# Tuning an antibody Fv against Dictyostelium gacX

The starting design is an antibody Fv that sits across a patch of loops and helices on gacX, a Rho GTPase-activating protein from Dictyostelium discoideum.

Target: STVEEVNIPLFLHNGFKYIIQHGLGIEGIFRIAGTKDKVKQLQMQLDKGENIDYDASKVDPVDLADLMKIYFRELPDCLLQSDQYDHFISLLTLDRLGQIQKLRELVSSLRPENREMLKQLIWFLGRIAVNSTTNKMSEENLGLVWGPNLLWKGGKAVSTTDMMELMAGAGKIKLIVTLLIEEQEHVF

Starting design: VH: QVQLVQSGAEVKKPGASVKVSCKASGYTFTSYYMHWVRQAPGQGLEWMGFIDPSDSWEHYNEKFKGKATMTSDTSASTAYMELSSLRSDDTAVYYCARGYDIYDAWFDYWGQGTTVTVSS VL: DIVMTQSPSTLSASVGDRVTITCKADENISSWLAWYQQKPGKAPKLLISDASKLQSGVPSRFSGSGSGTEFTLTISSLQPDDFATYFCQQYDNIPITFGQGTKLEIK

Modelled complex:
Amino acid sequence: STVEEVNIPLFLHNGFKYIIQHGLGIEGIFRIAGTKDKVKQLQMQLDKGENIDYDASKVDPVDLADLMKIYFRELPDCLLQSDQYDHFISLLTLDRLGQIQKLRELVSSLRPENREMLKQLIWFLGRIAVNSTTNKMSEENLGLVWGPNLLWKGGKAVSTTDMMELMAGAGKIKLIVTLLIEEQEHVF
Amino acid sequence: QVQLVQSGAEVKKPGASVKVSCKASGYTFTSYYMHWVRQAPGQGLEWMGFIDPSDSWEHYNEKFKGKATMTSDTSASTAYMELSSLRSDDTAVYYCARGYDIYDAWFDYWGQGTTVTVSS
Amino acid sequence: DIVMTQSPSTLSASVGDRVTITCKADENISSWLAWYQQKPGKAPKLLISDASKLQSGVPSRFSGSGSGTEFTLTISSLQPDDFATYFCQQYDNIPITFGQGTKLEIK
């Protein structure tokens, strides 16, 4: 009832709530593909500015999960800010305590709207990971699938000529997102 | 050149298990998904599921949950599929097939197939 | 599960003929469809992805068309090497499903 207190797009806020209610037990949520045509239809609704009533439409949580990933991948710049790519990657040279401290610094330096969206997303991913014995989506698995949607180097995020470079960096980005989920109480 | 080489034909009795191997060469094994597809005699193709060799994460067609177990060994560039509690209707040719990713799941390279025959 | 239905089940034709094989999905799958050729005792071979994208090394006499729920594979002038069974496959949603196959026989 207090829409003014929502600092992220409404479809994400309601989407997180919907997946928490209906999707925590789904094996491979975020890692298995949704129905591409249905995801495309949801995206078209969102692009028209339509509110989607997930409960009334009985939206498949797997389709919504894909819609969320597409939203982040299609942002004008990645959520973790592409000009910070090398700073994020470099934290992996530190020991665990140093990694947490550096991550806190990097997160605090993000634009406020990006930091708030990241905080809520990471909280949400933590809710999924708590149920990993059922859904098979540990922090590491979530890091793997969310990494490419949250951080990339400048220029186009995905191109066929950059596939090998994307794959080489994916393992490192996975670790950063994993750390965000695991240590969120110390980072945010 | 991409190549998937499967283990040889197996003849088993009901109740036994069998493990089929699929050795990959000519590409980076951990960069593509490995799918398994079965073909019963005179029948069409049935998708069984996949494994991501990069972290051994697997997902099954519900029909084959509990029947099939997919694993991989990245040091040997080899995927495995084990069938447990074999029955006569498990008699089929089993293929491994390479998939680009979970969204573009068309299979550009296939193993030669492994015939599993279950008879009493 | 998305059901893929091929027609005809069997097709007899002569070298040089133009043939068309139809694949119908029970749901809209946009263009997320592949075609395979399978010869007896052999693994399937990918011919076409994305409904119409011819794979490298596949002869240009093969073509695919369609979108939504109805798709066709066309062979413009049959060669002796083309007598085989053909399968369509959707990859719009999991589980991945195949058509039942169309056997193309020499007349």
């Amino acid at each position: 009832s207090t829409v003014e207190e929502v600092n992220i797009p409404l479809f994400l806020h309601n989407g997180f709530k919907y997946i928490i209610q209906h999707g925590l037990g789904i094996e491979g949520i975020f890692r298995i593909a949704g129905t591409k045509d249905k995801v495309k239809q949801l995206q078209m609704q969102l692009d028209k500015g339509e509110n989607i009533d997930y409960d009334a439409s009985k939206v498949d949580p797997v389709d919504l999960a894909d819609l969320m990933k597409i939203y982040f991948r299609e942002l004008p710049d990645c959520l973790l800010q592409s000009d910070q790519y090398d700073h994020f990657i470099s934290l992996l040279t530190l020991d665990r305590l140093g990694q947490i401290q550096k991550l806190r610094e990097l997160v605090s330096s993000l634009r406020p709207e990006n930091r708030e969206m990241l905080k809520q997303l990471i909280w949400f991913l933590g809710r999924i990971a708590v149920n990993s014995t059922t859904n098979k989506m540990s922090e590491e698995n979530l890091g793997l699938v969310w990494g490419p949607n949250l951080l990339w180097k400048g220029g186009k995020a995905v191109s066929t000529t950059d596939m090998m470079e994307l794959m080489a960096g994916a393992g490192k980005i996975k670790l950063i997102v994993t750390l965000l989920i695991e240590e969120q109480e110390h980072v945010f | 050149q991409v190549q998937l080489v499967q283990s040889g034909a197996e003849v088993k009795k009901p109740g036994a298990s069998v493990k089929v191997s699929c050795k990959a060469s000519g590409y980076t094994f951990t960069s593509y998904y490995m799918h398994w597809v079965r073909q019963a005699p005179g029948q069409g193709l049935e998708w069984m599921g996949f494994i991501d060799p990069s972290d051994s994460w697997e997902h099954y067609n519900e029909k084959f949950k509990g029947k099939a177990t997919m694993t991989s060994d990245t040091s040997a560039s080899t995927a495995y599929m084990e069938l447990s509690s074999l029955r006569s209707d498990d008699t089929a040719v089993y293929y491994c097939a390479r998939g680009y990713d979970i969204y573009d799941a068309w299979f550009d390279y296939w193993g030669q197939g492994t015939t599993v025959t279950v008879s009493s | 599960d998305i059901v893929m239905t091929q027609s005809p089940s069997t097709l007899s034709a002569s070298v040089g003929d133009r043939v068309t094989i139809t694949c119908k999905a029970d749901e809209n799958i946009s263009s997320w469809l592949a075609w395979y050729q399978q010869k007896p005792g052999k693994a399937p071979k990918l011919l076409i992805s994305d409904a119409s994208k011819l794979q490298s090394g596949v002869p240009s006499r093969f073509s695919g068309s369609g979108s939504g729920t109805e798709f066709t594979l066309t062979i413009s002038s049959l060669q002796p090497d083309d007598f085989a069974t053909y399968f369509c496959q959707q990859y719009d949603n999991i589980p991945i499903t195949f058509g039942q196959g169309t056997k193309l026989e020499i007349k």

Numbering runs sequentially along each chain and follows no antibody scheme. All structures and binding outcomes here are computed, and none is measured.

In CDR-H2, heavy-chain D52 and D55 form salt bridges with target R31, while heavy-chain W57 lies against target G28, R31, I32, K136 and M137. In CDR-H3, heavy-chain I102 and Y103 cover target I32, A33 and K36, and the tyrosine also hydrogen-bonds to target D66 and K69. The light chain gathers around target T35, K36 and D37.

## 1. Heavy-chain H59L

Heavy-chain H59 hydrogen-bonds to target E27 and rests against both that glutamate and target I32. Evaluated for its effect on predicted binding, H59L gets a strongly unfavorable call, so the starting design stays.

The mutant has no reliable pose from which to read contacts. Leucine cannot donate a side-chain hydrogen bond, so it probably leaves the target carboxylate beside a greasy group and short of a partner.

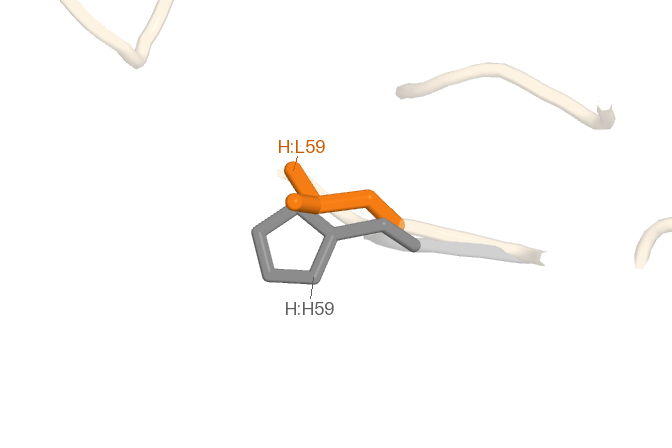
Heavy-chain H59L, with the old side chain gray and the new one orange; target residues, blue in close-ups, are too distant to be drawn here. Throughout, dashed lines are the polar contacts of just the one model drawn; the discussion ignores those that don't recur across predictions.

## 2. Light-chain D92N

Light-chain D92, in CDR-L3, hydrogen-bonds to the backbone of target K36 and D37. Engineered into the starting design, D92N tightens predicted binding and is carried forward.

Asparagine keeps those bonds and adds one to the target D37 side chain. The likely gain is that a neutral amide of nearly the same shape removes repulsion between two acids and supplies a donor.

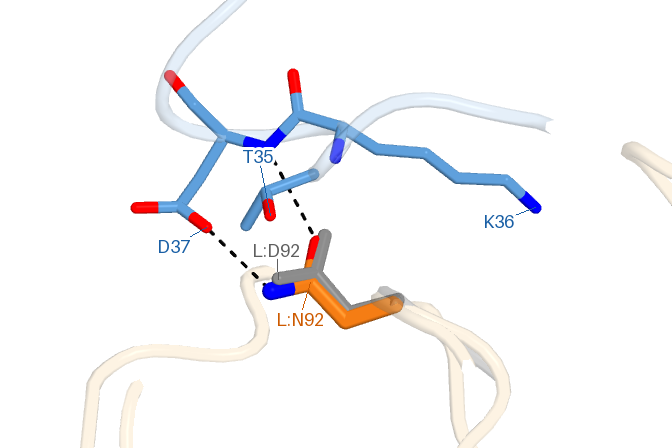
Light-chain D92N beside target T35, K36 and D37.

## 3. Heavy-chain D55E

Heavy-chain D55 is one of the acids pairing with target R31. I'd call D55E a loser for predicted binding, by a wide margin, and the aspartate stays.

The Fv can no longer be placed with confidence. Since the charge is unchanged, I suspect reach: an extra methylene may push the carboxylate past the spot where it meets the arginine.

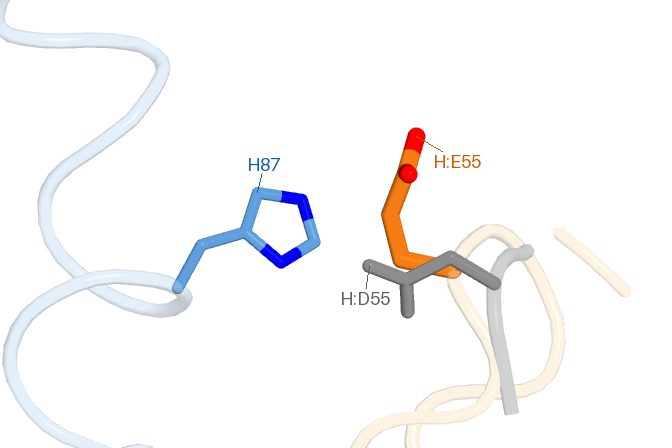
Heavy-chain D55E, drawn with target H87.

## 4. Heavy-chain D52T + light-chain W32E

Heavy-chain D52 forms a salt bridge with target R31, and light-chain W32 lies against target K36. Taken together, these mutations appear to strongly disfavor modelled binding, and neither is kept.

The threonine hydrogen-bonds to target R31, the glutamate gains a salt bridge with target K36, and heavy-chain Y100 picks up target T160. However, heavy-chain W57 loses its packing against target I32 and K136, and heavy-chain Y103 loses its backbone bond to target K36. The new contacts apparently cannot repay the lost charge pair and aromatic packing, though either mutation could be responsible.

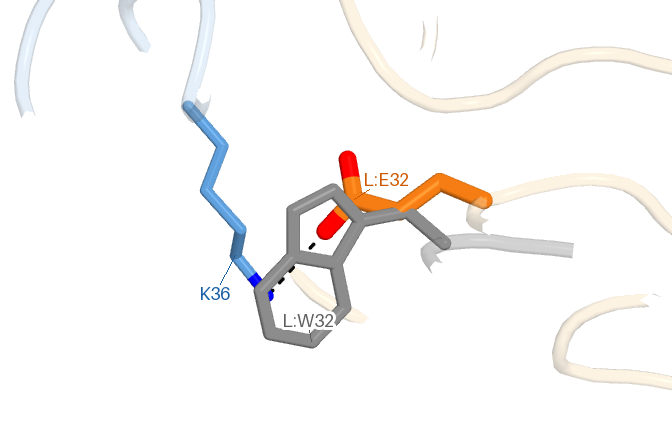
Light-chain W32E next to target K36.

## 5. Heavy-chain S31R

Heavy-chain S31, in CDR-H1, makes no consistent contact with the target. Predicted binding after S31R: sharply reduced, so the serine stays.

No dependable pose emerges, and the contacts don't explain the result. One guess is that a bulky cation is unwelcome near such a lysine- and arginine-rich site.

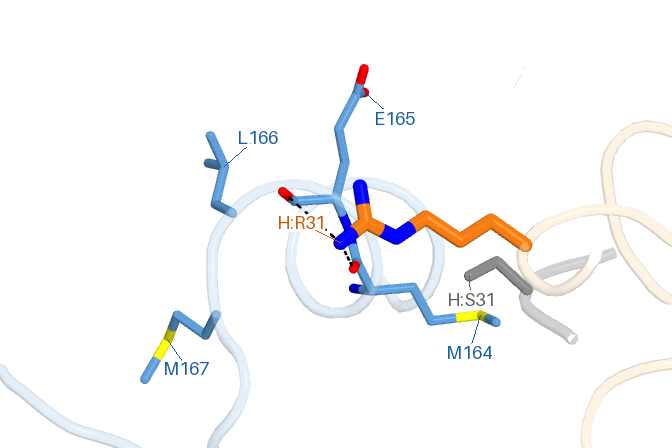
Heavy-chain S31R with target M164, E165, L166 and M167.

## 6. Heavy-chain Y100S + light-chain N28R

Heavy-chain Y100 has no lasting target contact, and light-chain N28 only grazes target D37 in the best design so far. The call on this pair's computed binding is unfavorable, and both mutations are dropped.

The serine stays out of contact, and the arginine merely brushes target D37. Heavy-chain D104 gains a salt bridge with target K36, but heavy-chain Y103 stops packing against that lysine, and light-chain N92 loses hydrogen bonds to target K36 and D37. The cost seems to be an indirect rearrangement, which I can't assign to either mutation.

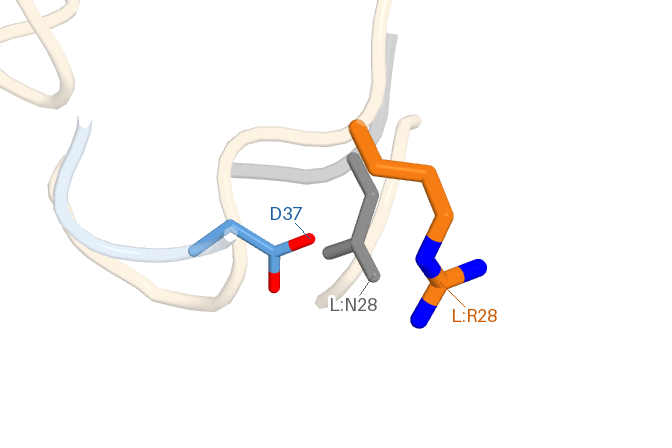
Light-chain N28R near target D37.

## 7. Heavy-chain E58D + light-chain W32Y

Heavy-chain E58 holds target K136 through a backbone hydrogen bond and a salt bridge, while light-chain W32 leans on target K36. Built into the best design so far, the pair tightens predicted binding, and both are carried forward.

The new residues make the same contacts as the old, leaving the gain unexplained. A shorter acid or a smaller ring may fit its lysine more comfortably, but neither is tested alone.

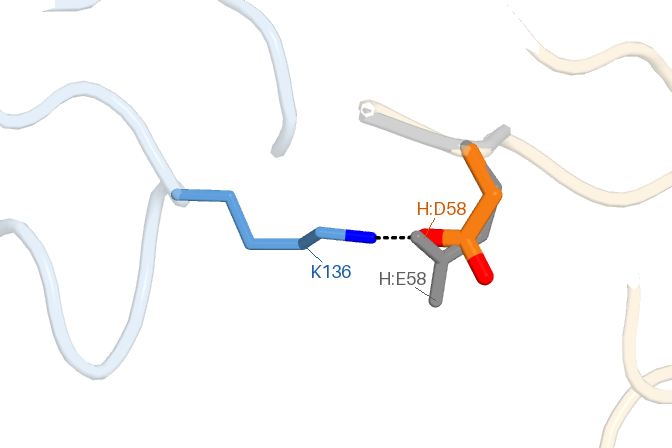
Heavy-chain E58D beside target K136.

## 8. Heavy-chain I102W

Heavy-chain I102 nestles against target I32 and A33. I'd call I102W a loser for modelled binding, so the isoleucine remains.

Tryptophan rests on target K69 instead, and neighboring heavy-chain Y103 loses its packing with target A33 and its hydrogen bond to target D66. Contacts gained elsewhere, including heavy-chain Y32 against target M164, do not compensate. The indole is probably too large for the small hydrophobic patch that isoleucine covers.

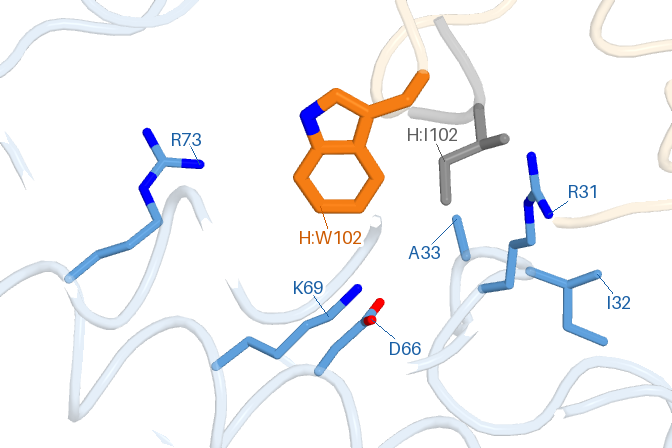
Heavy-chain I102W among target R31, I32, A33, D66, K69 and R73.

## 9. Heavy-chain W57G + D58E

Heavy-chain W57 now touches target G28, R31, I32 and K136, and hydrogen-bonds to target N141 and the K136 backbone. Heavy-chain D58 pairs with that same lysine. Taken as a pair, W57G + D58E appears to disfavor predicted binding severely and is discarded.

There is no trustworthy pose. Glutamate at heavy-chain position 58 supports an interface in earlier designs, so losing the whole indole is the likelier cause, although it is not isolated.

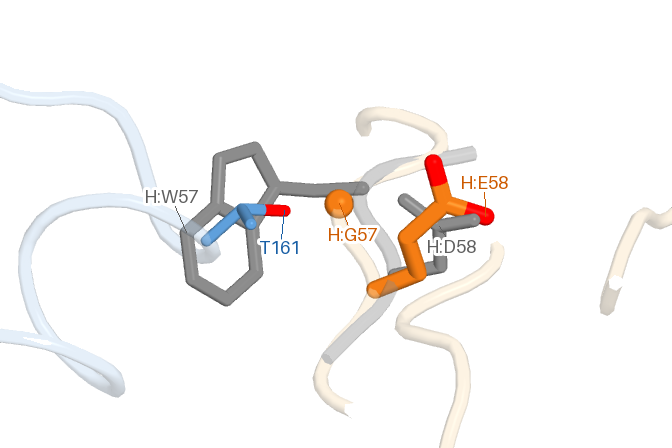
Heavy-chain W57G + D58E, drawn with target T161.

## 10. Heavy-chain W57D + D58E

Here the tryptophan spanning target R31, I32 and K136 becomes aspartate, and the acid holding target K136 is again lengthened. Computed binding after W57D + D58E: greatly reduced, leaving the best design so far unchanged.

Placement is again uncertain. An acid might look attractive between an arginine and a lysine, but it presumably cannot replace the indole's broad surface or its hydrogen-bond donor.

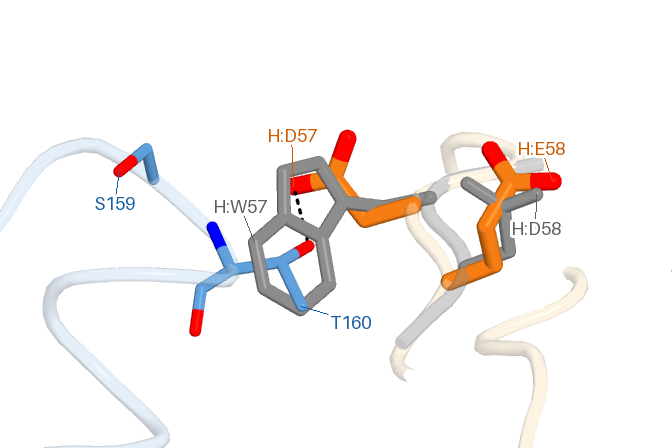
Heavy-chain W57D + D58E, drawn with target S159 and T160.

## 11. Light-chain N93S

Light-chain N93 both touches and hydrogen-bonds to target T35. Evaluated for predicted binding, N93S comes out favorable and is carried forward.

Serine still sits against target T35 but lacks the hydrogen bond, and light-chain I94 loses contact with target I32. These losses don't account for an improvement. Perhaps a smaller side chain simply fits this loop with less strain.

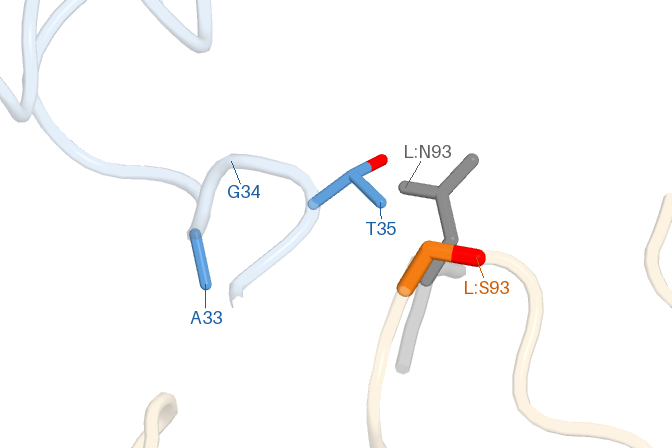
Light-chain N93S alongside target A33, G34 and T35.

## 12. Heavy-chain F50I

Heavy-chain F50, in CDR-H2, has no persistent contact with the target. Introduced into the best design so far, F50I loosens modelled binding and is not kept.

Isoleucine does not engage the target either. Heavy-chain I102 comes away from target I32 and A33, and heavy-chain W57 loses its bond to target N141, although heavy-chain D104 gains a salt bridge with target K36. I infer that the aromatic ring props up the residues that do make contact.

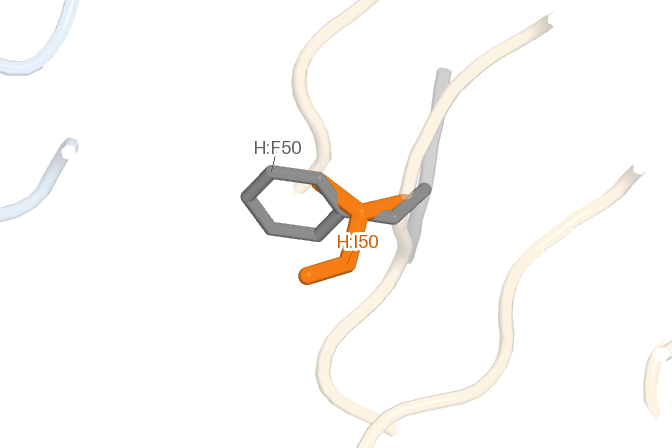
Heavy-chain F50I, with no target residue near enough to draw.

## 13. Heavy-chain F50W + light-chain S30D

Heavy-chain F50 still sits back from the target, and light-chain S30 only skims target D37. I'd call F50W + S30D a narrow winner for predicted binding, and both are carried forward.

The tryptophan just reaches target R31 and I32. The aspartate forms a salt bridge with target K40, but also presses against the like-charged target D37. Light-chain I94 regains target I32, while light-chain Y91 loses its backbone bond to target K36. These trade-offs may explain why the gain is slight, and neither mutation can claim it alone.

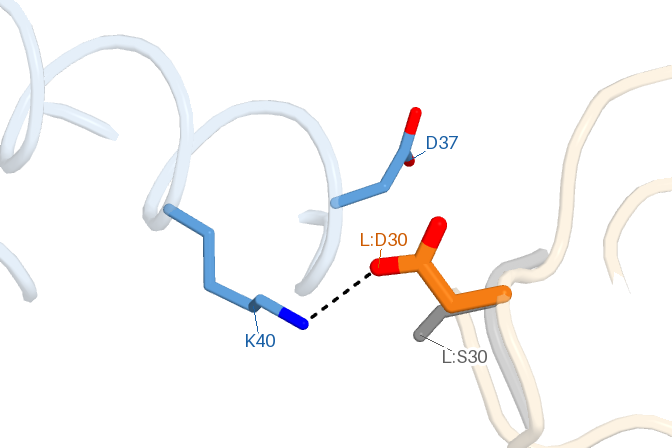
Light-chain S30D with target D37 and K40.

## 14. Light-chain D30R

Light-chain D30 lies against target D37 and pairs with target K40. Taken on its own, D30R appears to disfavor computed binding heavily, so the aspartate stays.

The mutant yields no convincing pose. Arginine could in principle pair with target D37, but it gives up the existing salt bridge and probably brings a bulky positive group too near target K36 and K40.

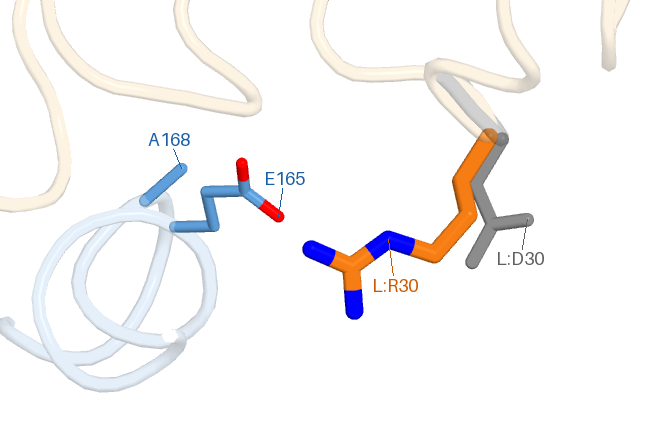
Light-chain D30R, drawn with target E165 and A168.

## 15. Heavy-chain W57D + light-chain Y32K

Heavy-chain W57 bridges the target loops carrying R31 and K136, and light-chain Y32 rests against target K36. Expected binding after W57D + Y32K: far lower, and neither is kept.

The complex is too uncertain to inspect. Every mutant lacking this tryptophan fares badly, which makes its loss the main suspect, though setting a lysine opposite target K36 may add repulsion.

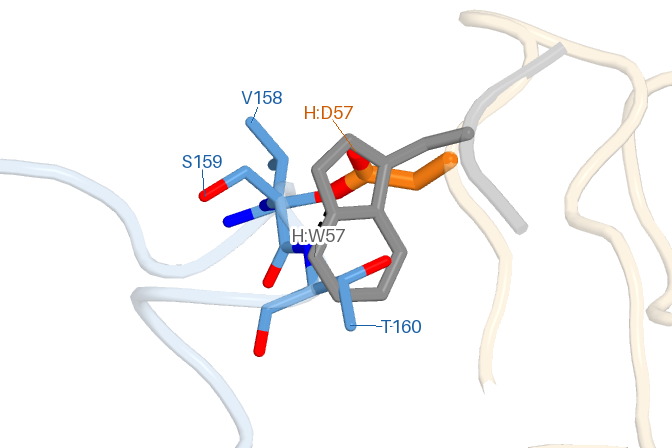
Heavy-chain W57D, drawn with target V158, S159 and T160.

## The final design and what gacX wants

The best design overall is mutant 13, which is predicted to bind far better than the start. It carries heavy-chain F50W + E58D and light-chain S30D + W32Y + D92N + N93S.

Final design: VH: QVQLVQSGAEVKKPGASVKVSCKASGYTFTSYYMHWVRQAPGQGLEWMGWIDPSDSWDHYNEKFKGKATMTSDTSASTAYMELSSLRSDDTAVYYCARGYDIYDAWFDYWGQGTTVTVSS VL: DIVMTQSPSTLSASVGDRVTITCKADENIDSYLAWYQQKPGKAPKLLISDASKLQSGVPSRFSGSGSGTEFTLTISSLQPDDFATYFCQQYNSIPITFGQGTKLEIK

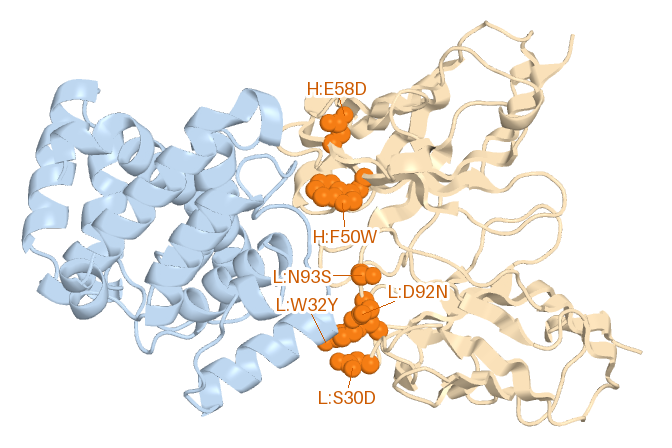
The whole final complex, with gacX pale blue, the Fv pale orange and the side chains that differ from the start as orange spheres.

On the heavy chain, the predictions favor short acids at 52 and 55 for target R31, an acid at 58 for target K136, and tryptophan at 57 spanning both. They also favor histidine at 59, which joins framework K65 in holding target E27, and a supporting aromatic at 50. In CDR-H3, a compact hydrophobe at 102 suits target I32 and A33 and leaves heavy-chain Y103 placed to reach target D66 and K69.

On the light chain, the predictions favor a neutral amide at 92 for target D37 and a small residue at 93 against target T35. Tyrosine at 32 against target K36 and aspartate at 30 toward target K40 also fit, though each arrives with a second mutation.

The modelled results argue against removing heavy-chain W57, lengthening heavy-chain D55, enlarging heavy-chain I102, or putting arginine at heavy-chain 31 or light-chain 30. A new salt bridge is not enough when the surrounding packing is lost, so check what the neighbors give up before counting it as a gain.